Sequence changes in a minibinder designed against bacterial inorganic pyrophosphatase

The starting design was an 85-residue minibinder that laid a sheet and a helix against the terminal regions of a bacterial inorganic pyrophosphatase. Every structure and outcome below came from a computational model, and none was measured in a lab.

Target sequence: MSFPAPFFKWRPHPWHGLEVGPDAPRLVYAYIELTPFDRVKYELDKKTGYLRVDRPNRTSSFAPTLYGFIPKTYCGDRVKAMMLGAKSGDSDPLDICVISERPINVGEVILKARVIGGLPMLDDNEADDKIIAILDNDAMWENVQDVSDLPVIMVNRLRHYFSTYKMLTPDEPPVKVSEAYGREHAEKVIEAAMADYAEQFGE

Starting binder: MRRRRARLIAEGEALLRTRRGRRVLLRMRGYFYDDGEDLRLLRVRVYSPEGKPYYTYTIAISERQDPREVFREMFRVAARYIREQ

Predicted starting complex, target first:
């Protein structure tokens, strides 16, 4: 008898009810909250599982990739320990940037993402890593296995975006974004976030 | 404040017969997680005949919903689905 067919009436919670991925940490699912076409910051409402408006963008910048989170991950003590200088994890699911050659302008989609690296970030002294991945089955980027295989300008634009997206005036300090790390370290960060999730939410 | 696990709040078990005459044991458990803030989750586990968890289905429960009533509806829907096979 096949499941989960009978439960179509009930929408699974995107953070707690979707799987981490078909082959985590190498191939994960991502629930997309933002696209490069959005001028409003949407985020998961943890209580309901729907996206809510967090705020209209305060600057003129756009996210350079698809952006969301990996289900059943949590940035807690293990993730914090992997980031030098972090005072805590950010108590959110692990964030992910997904590169797609073909434009996707619809949020609230689930996609398979092939992990290639990440950006170490400190935001308000919290570890706020951004995993970098390729949309699975993307033909343009099929041979990219690590962030070092990408054109350097793509990585630099991601770093620039995350370091500056909160800077409304020149006097505001940038968010600290260090050099991108490769796939092997990103996979360890994902494994840490999976372990943090299991500890925080059990089962 | 930490919450380590959901609490078992409901169970259901039924030996059902499909339209084709096959007998199927439906076993489900409902676990409720409530952190007192922004999370109210019902985790419904479906078990194989061998007693191992086969599938877990996790949904948000609003403050106006009784998680035991939601579990009972999910069980009834699963039983109907099995009978119609």
């Amino acid at each position: 008898m096949s499941f989960p067919a009978p439960f179509f009436k009930w929408r699974p919670h995107p953070w707690h009810g979707l799987e981490v991925g078909p082959d985590a940490p190498r191939l994960v699912y991502a629930y997309i909250e933002l696209t490069p076409f959005d001028r409003v910051k949407y985020e998961l409402d943890k209580k309901t599982g729907y996206l809510r408006v967090d705020r209209p963008n305060r600057t003129s910048s756009f996210a350079p990739t698809l952006y969301g989170f990996i289900p059943k991950t949590y940035c807690g003590d293990r993730v914090k320990a992997m980031m030098l200088g972090a005072k805590s994890g950010d108590s959110d699911p692990l964030d992910i940037c997904v590169i797609s050659e073909r434009p996707i302008n619809v949020g609230e989609v689930i996609l398979k993402a092939r992990v290639i690296g990440g950006l170490p970030m400190l935001d308000d002294n919290e570890a706020d890593d951004k995993i970098i991945a390729i949309l699975d089955n993307d033909a343009m980027w099929e041979n990219v296995q690590d962030v070092s295989d990408l054109p350097v300008i793509m990585v630099n634009r991601l770093r620039h975006y995350f370091s500056t997206y909160k800077m409304l005036t020149p006097d505001e300090p940038p968010v600290k974004v260090s050099e991108a790390y490769g796939r092997e370290h990103a996979e360890k960060v994902i494994e840490a976030a999976m372990a943090d999730y299991a500890e925080q939410f059990g089962e | 404040m930490r919450r380590r696990r959901a609490r078992l709040i409901a169970e259901g078990e039924a030996l059902l017969r499909t339209r084709r005459g096959r007998r199927v044991l439906l076993r489900m458990r409902g676990y409720f997680y409530d952190d007192g803030e922004d999370l109210r989750l019902l985790r419904v586990r479906v078990y194989s005949p061998e007693g191992k968890p086969y599938y877990t289905y996790t949904i948000a429960i609003s403050e106006r919903q009784d998680p035991r009533e939601v579990f009972r509806e999910m069980f009834r829907v699963a039983a109907r689905y099995i009978r119609e096979q």

The binder's Tyr57, Met74 and Val77 gathered around Trp10 in the target's N-terminal loop, and the first two also touched Phe7. Binder Thr58 paired backbone to backbone with target His13, while binder Leu39 and Leu41 lay against His16. Binder Arg43 and Arg45 reached the target's C-terminal Phe201 and Glu203, respectively. Each trial below swapped binder residues in the running best, initially this design.

Trial 1. L39Q replaced a loop leucine that rested on the target's His16 and Phe201. By the model's reckoning, the variant was a stronger binder than the starting design. Gln39 hydrogen-bonded to His16 and leaned on target Lys46, suggesting that an amide suited this partly polar spot. L39Q was carried forward.

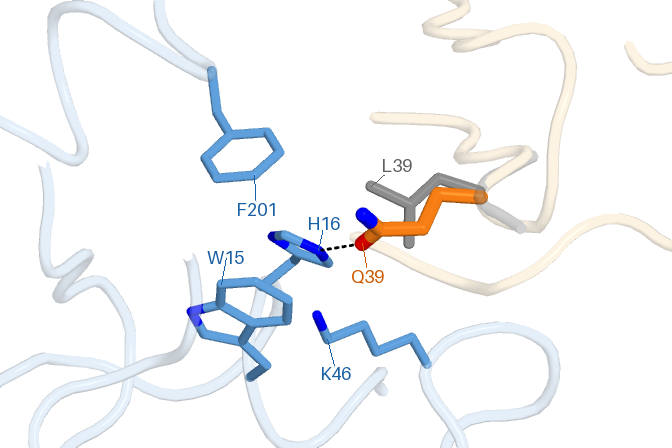
L39Q near the target's Trp15, His16, Lys46 and Phe201, with the old side chain gray, the new one orange and target residues blue. These views use one predicted model apiece and draw its polar contacts as dashes; some don't hold up in repeat predictions, and the text doesn't count them.

Trial 2. Q39D changed the glutamine bonded to target His16, and M74Y changed a helix methionine lying on target Phe7 and Trp10. The model predicted severely impaired binding. It could not place the binder reliably, leaving no contacts to interpret. Aspartate may have been too short, or tyrosine too bulky and rigid. Both swaps were dropped.

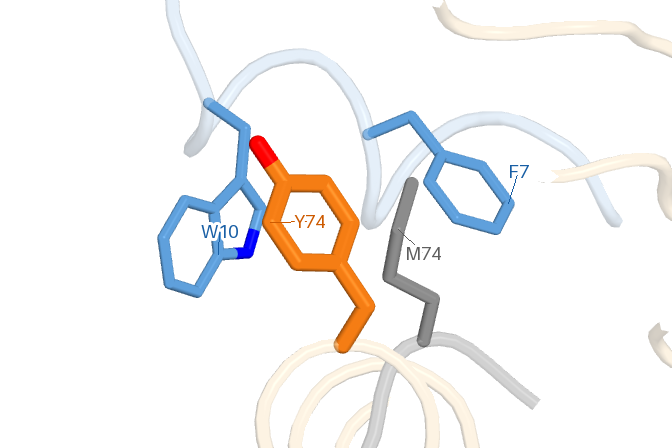
M74Y with the target's Phe7 and Trp10.

Trial 3. A60L enlarged a strand alanine touching target Thr48, while M74Q altered the methionine on Phe7 and Trp10. The predicted effect on binding was strongly unfavorable. Again no dependable arrangement emerged. Leucine might have crowded Thr48, and a polar amide might have been a poor partner for the aromatic rings. Neither was kept.

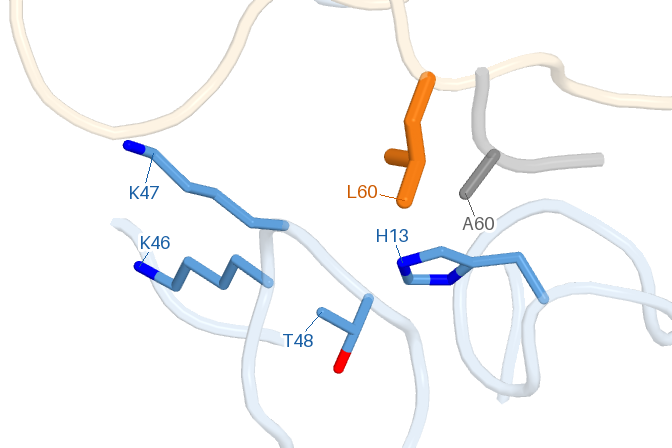
A60L with the target's His13, Lys46, Lys47 and Thr48.

Trial 4. R3H swapped a loop arginine that lay against target Glu199. Against the target, the variant was computed to show essentially no change from the running best. His3 only grazed target Gln200, so the arginine's contact probably contributed little. The running best stayed as it was.

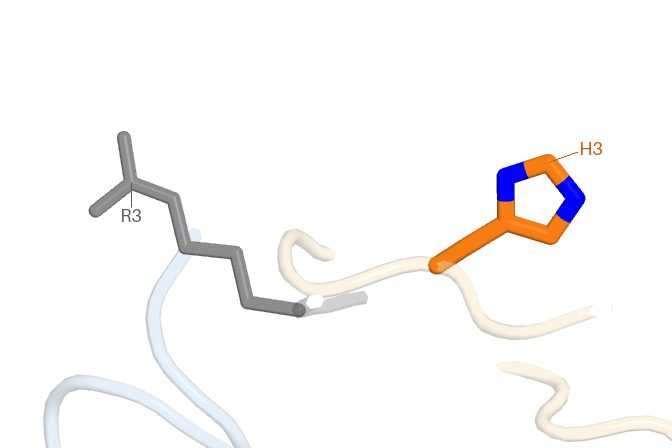
R3H with the old binder laid onto the new pose and no target residue near enough to draw.

Trial 5. Y55H and T58N both fell on the fourth strand, where Tyr55 touched target Phe7, and Thr58 paired with His13 and rested on His16. By the model's reckoning, this was a weaker binder than the running best. Asn58 kept those contacts and added a hydrogen bond to the His16 backbone, and binder Val70 reached Trp10, but His55 merely brushed Phe3. Lost aromatic packing may have outweighed the gains, though neither swap was tested alone. Both were dropped.

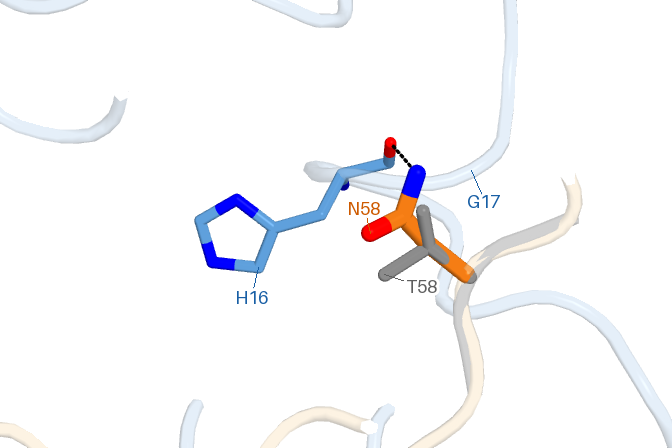
T58N with the target's His16 and Gly17.

Trial 6. R3E reversed the charge beside target Glu199, and M74T shortened the side chain on Phe7 and Trp10. Binding was predicted to be greatly impaired, and the pair was discarded. The binder's placement became uncertain, as with every replacement of Met74. That pattern suggested a need for its long, flexible, nonpolar chain, although each replacement had a companion, here a glutamate that Glu199 could have repelled.

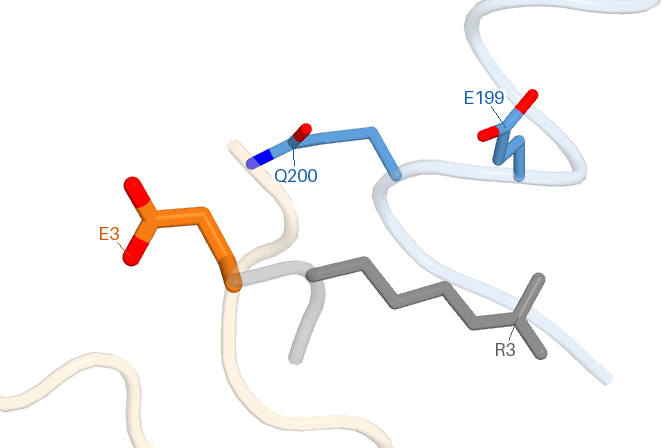
R3E with the target's Glu199 and Gln200.

Trial 7. L41D replaced a third-strand leucine nestled against target His13 and His16. Its computed effect on binding was strongly unfavorable. Asp41 scarcely reached His16. Binder Gln39 lost Lys46 and Arg43 stopped packing against Glu203, although Pro49 picked up Phe3. A short, charged group probably could not supply the nonpolar surface that the histidine rings had rested on. Leu41 was retained.

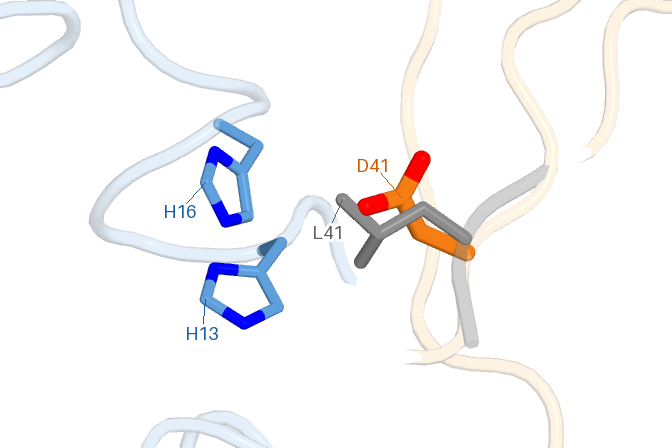
L41D with the target's His13 and His16.

Trial 8. R5Q changed a loop residue with no lasting target contact, and E73F changed a helix glutamate that formed a salt bridge with target Lys9 and touched Trp10. The prediction was a large regression from the running best. Gln5 stayed off the target, and Phe73 kept Trp10 but could not pair with the lysine. The lost charge was a plausible cause, though an indirect effect of R5Q remained possible. Neither was kept.

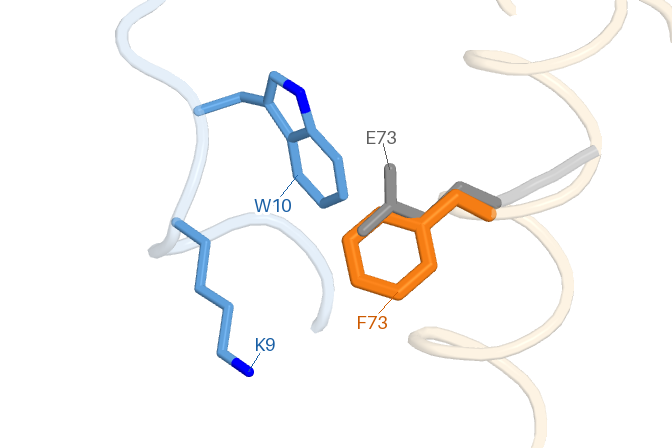
E73F with the target's Lys9 and Trp10.

Trial 9. R3I removed the arginine on target Glu199, and Q39H replaced the glutamine contacting His16 and Lys46. The model reckoned this about as good a binder as the running best. Ile3 made no persistent contact, while His39 lay on His16 and Phe201. Binder Tyr33 bonded to the Gln200 backbone and Asp38 met Lys46, but Leu41 lost His13. The gains and losses may have balanced, and the pair was not adopted.

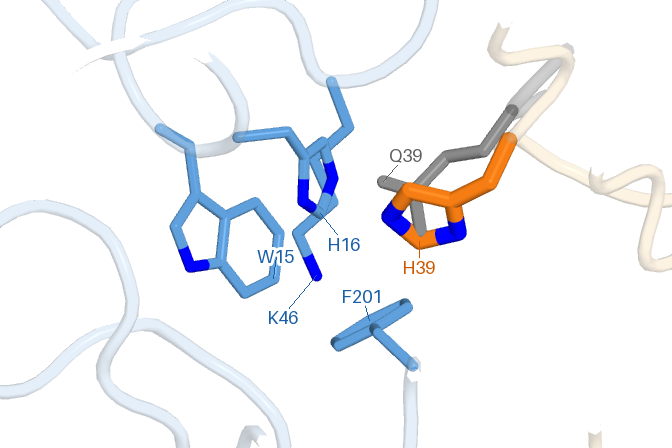
Q39H with the target's Trp15, His16, Lys46 and Phe201.

Trial 10. R3M altered the arginine on target Glu199, and T58Y put a large ring in place of the threonine at His13 and His16. The model predicted heavily impaired binding. Met3 hardly touched Glu199. Tyr58 kept the backbone pairing and extended to Gly17, binder Asp38 and Gln39 gained contacts with Lys46, and Arg43 lost its packing on Glu203. These shifts did not explain so large a drop, though earlier tolerance at position 3 cast suspicion on the tyrosine. Both were dropped.

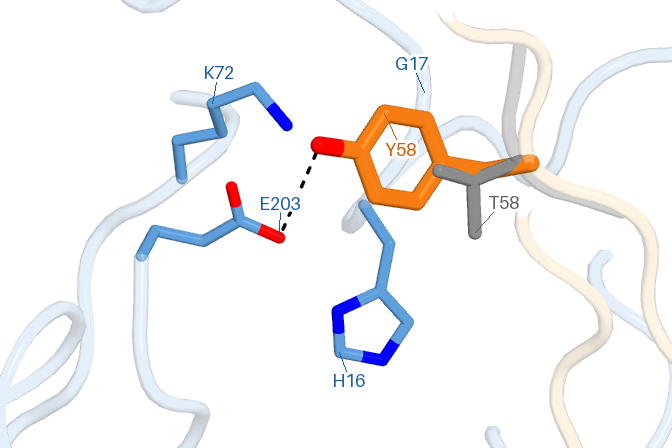
T58Y with the target's His16, Gly17, Lys72 and Glu203.

Trial 11. T58N revisited the threonine at target His13 and His16, alongside Y81M at a helix tyrosine resting on Pro6. The predicted effect on binding was strongly unfavorable. Asn58 again added a bond to the His16 backbone, Met81 still touched Pro6, and binder Asp38 met Lys46, so the contacts gave no clear explanation. An aromatic ring may have stacked better on proline, or threonine may have better supported the strand. Neither swap was kept.

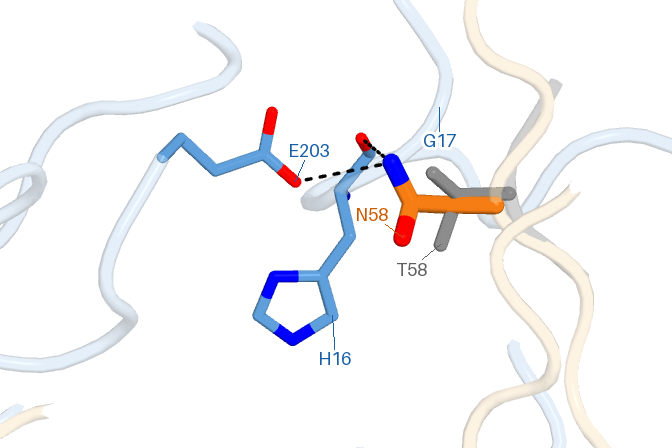
T58N with the target's His16, Gly17 and Glu203.

Trial 12. V77A trimmed a helix valine touching target Pro6 and Trp10. The computed result was no real change from the running best. Ala77 kept Trp10 but lost Pro6, and the salt bridge from binder Glu73 to Lys9 disappeared. Neither lost contact seemed essential, which weakened the salt bridge as the sole explanation for trial 8. Val77 stayed.

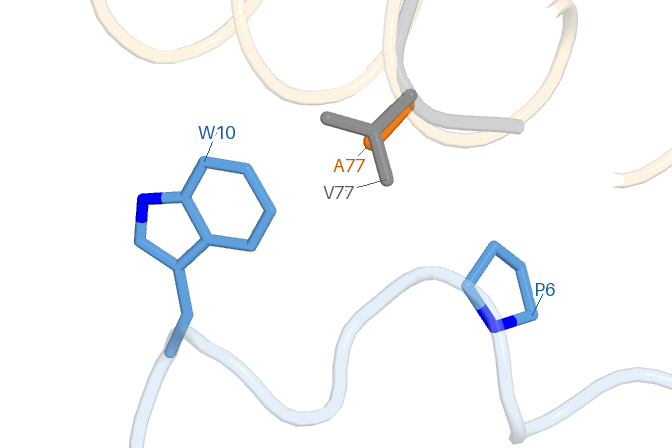
V77A with the target's Pro6 and Trp10.

Trial 13. A6L and D38E lengthened loop residues that only skimmed the target, Ala6 at Gly202 and Glu203, and Asp38 at Lys46 and Lys47. By the model's reckoning, the variant was a stronger binder than the running best. Leu6 lay on Phe201 and paired backbones with Gly202, while Glu38 settled against Lys46. Binder Tyr31 gained Glu203, Arg43 traded packing on Glu203 for a hydrogen bond to Tyr197, and Met28 lost Phe7. Added reach may have helped at either site. Both swaps were carried forward.

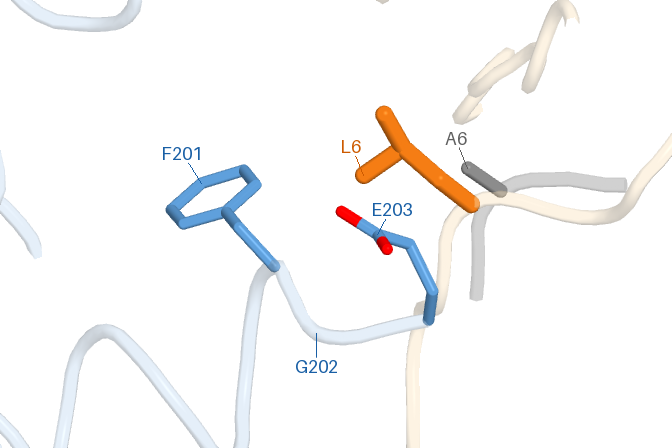
A6L with the target's Phe201, Gly202 and Glu203.

Trial 14. V46M, on the third strand, and R68E, on the helix, changed residues that had no consistent target contact in the running best. The model predicted improved binding. Met46 reached target Met1 and Phe7, binder Met28 regained Phe7, and Tyr55 and Tyr81 closed on Met1, while Arg43 gave up Tyr197. Methionine plausibly filled out this nonpolar cluster, although Glu68, still off the target, could have helped indirectly. Both were carried forward.

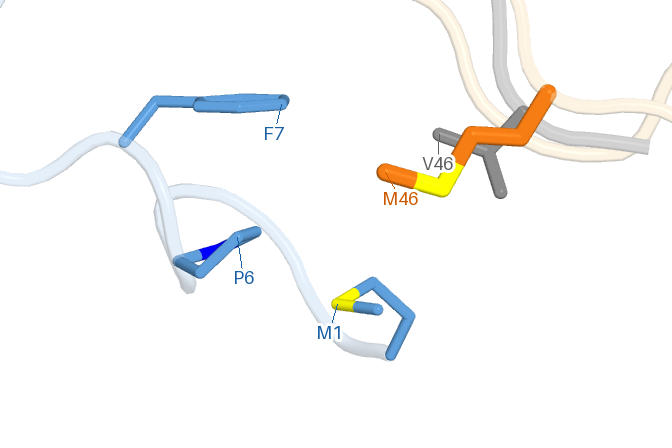
V46M with the target's Met1, Pro6 and Phe7.

Trial 15. A60S altered the strand alanine on target Thr48, and A78L enlarged the helix alanine on Phe7. The computed effect on binding was strongly unfavorable. Ser60 added a hydrogen bond to the Lys47 backbone and Leu78 added Phe3, but binder Met28 lost Phe7, and Met46 and Tyr55 lost Met1. Leucine may have crowded that cluster, though both trials that enlarged Ala60 also fared poorly. The pair was dropped.

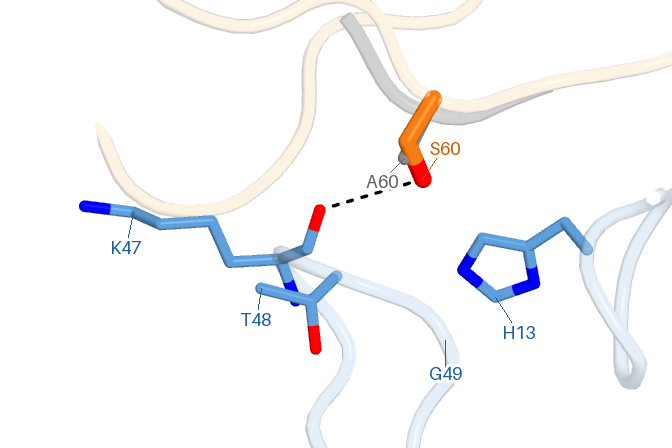
A60S with the target's His13, Lys47, Thr48 and Gly49.

Trial 16. L6V shortened the leucine at target Phe201 and Gly202, and Q39T shortened the glutamine at His16 and Lys46. Predicted binding was about level with the running best. Val6 no longer held the target, and Thr39 just grazed His16 and Phe201. Binder Tyr31 lost Glu203, and Glu63 lost its salt bridge to Lys47. The contacts did not explain this tolerance, which cautioned against treating either loop residue as essential. Neither swap was adopted.

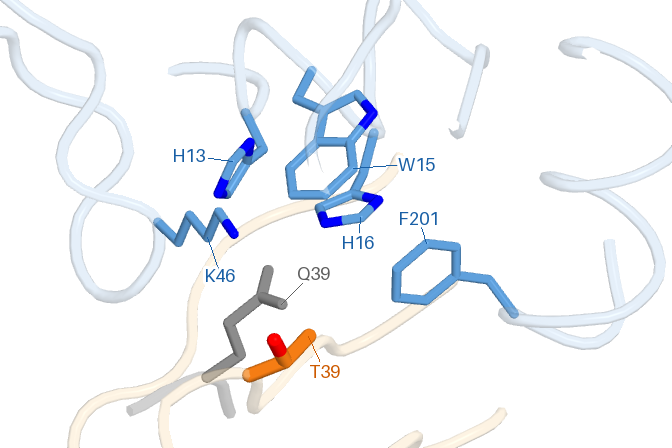
Q39T with the target's His13, Trp15, His16, Lys46 and Phe201.

Trial 17. R43M replaced a strand arginine that hydrogen-bonded to the target's Phe201 backbone and formed a salt bridge with Glu203. The model reckoned it a far weaker binder than the running best. Met43 merely rested on Phe201, while binder Leu6 lost Phe201 and Gly202, and Tyr55 lost Met1. Arginine's charge and hydrogen-bond donors had probably secured the target's acidic tail. Arg43 was retained.

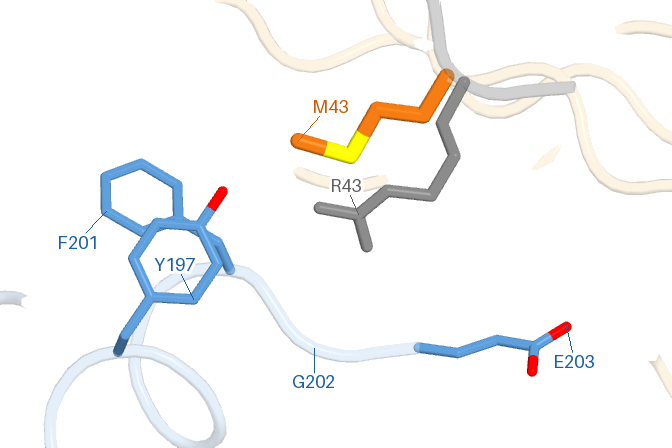
R43M with the target's Tyr197, Phe201, Gly202 and Glu203.

Trial 18. R5H changed a loop arginine that brushed target Gln200 and Gly202, and Y31R changed a second-strand tyrosine lying on Glu203. Binding was predicted to be severely impaired. Neither new residue held the target, even though arginine could in principle pair with glutamate. Binder Leu6 lost its bond to Gly202, and Met46 and Tyr55 lost Met1, while Arg22, Val24 and Tyr55 met Met1, Phe3 and Ala5, respectively. Either swap may have unsettled the fit, and both were dropped.

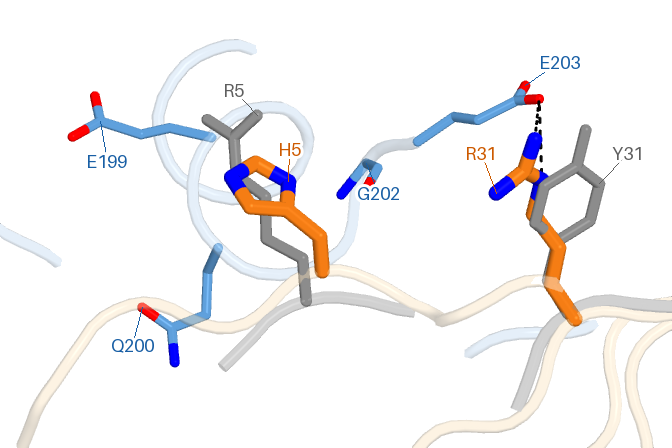
R5H and Y31R with the target's Glu199, Gln200, Gly202 and Glu203.

The overall best came from trial 14 and carried A6L, D38E, L39Q, V46M and R68E. It was predicted to bind far better than the starting design, with a confidently modelled interface.

Final binder: MRRRRLRLIAEGEALLRTRRGRRVLLRMRGYFYDDGEEQRLLRVRMYSPEGKPYYTYTIAISERQDPEEVFREMFRVAARYIREQ

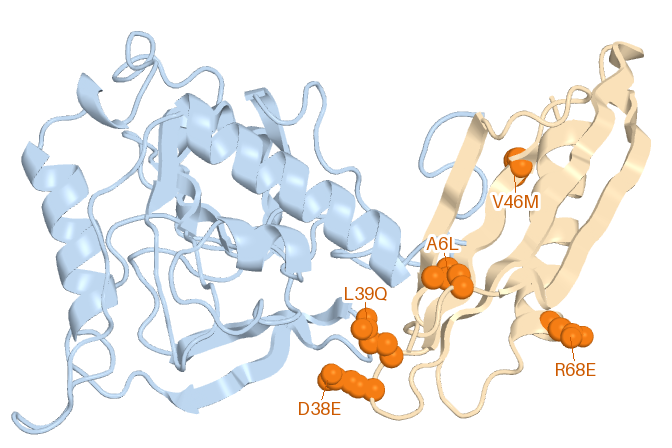
The final complex, with the target pale blue, the binder pale orange and side chains that differ from the start as orange spheres.

The predictions favored a close-fitting nonpolar surface around the target's Met1, Phe7 and Trp10. This meant methionines at binder positions 46 and 74, tyrosines at 55, 57 and 81, and a small Ala78, with Glu73 beside target Lys9. Most of that evidence came from paired swaps, and Tyr57 was never varied. At target His13 and His16, they favored nonpolar Leu41 and the backbone pairing of Thr58, with small Ala60 against Thr48. At the target's acidic tail, they favored positively charged Arg43, supported by Tyr31 and the untested Arg45.

The loops appeared more forgiving. Gln39 was preferred to leucine, and Leu6 with Glu38 to their shorter predecessors, although Glu38 sat near the like-charged target Asp45. The clearest changes to avoid were aspartate at 41 and an uncharged methionine at 43. Less directly, the predictions argued against replacing Met74 or adding bulk at 58, 60 and 78, even where the new side chain made extra contacts.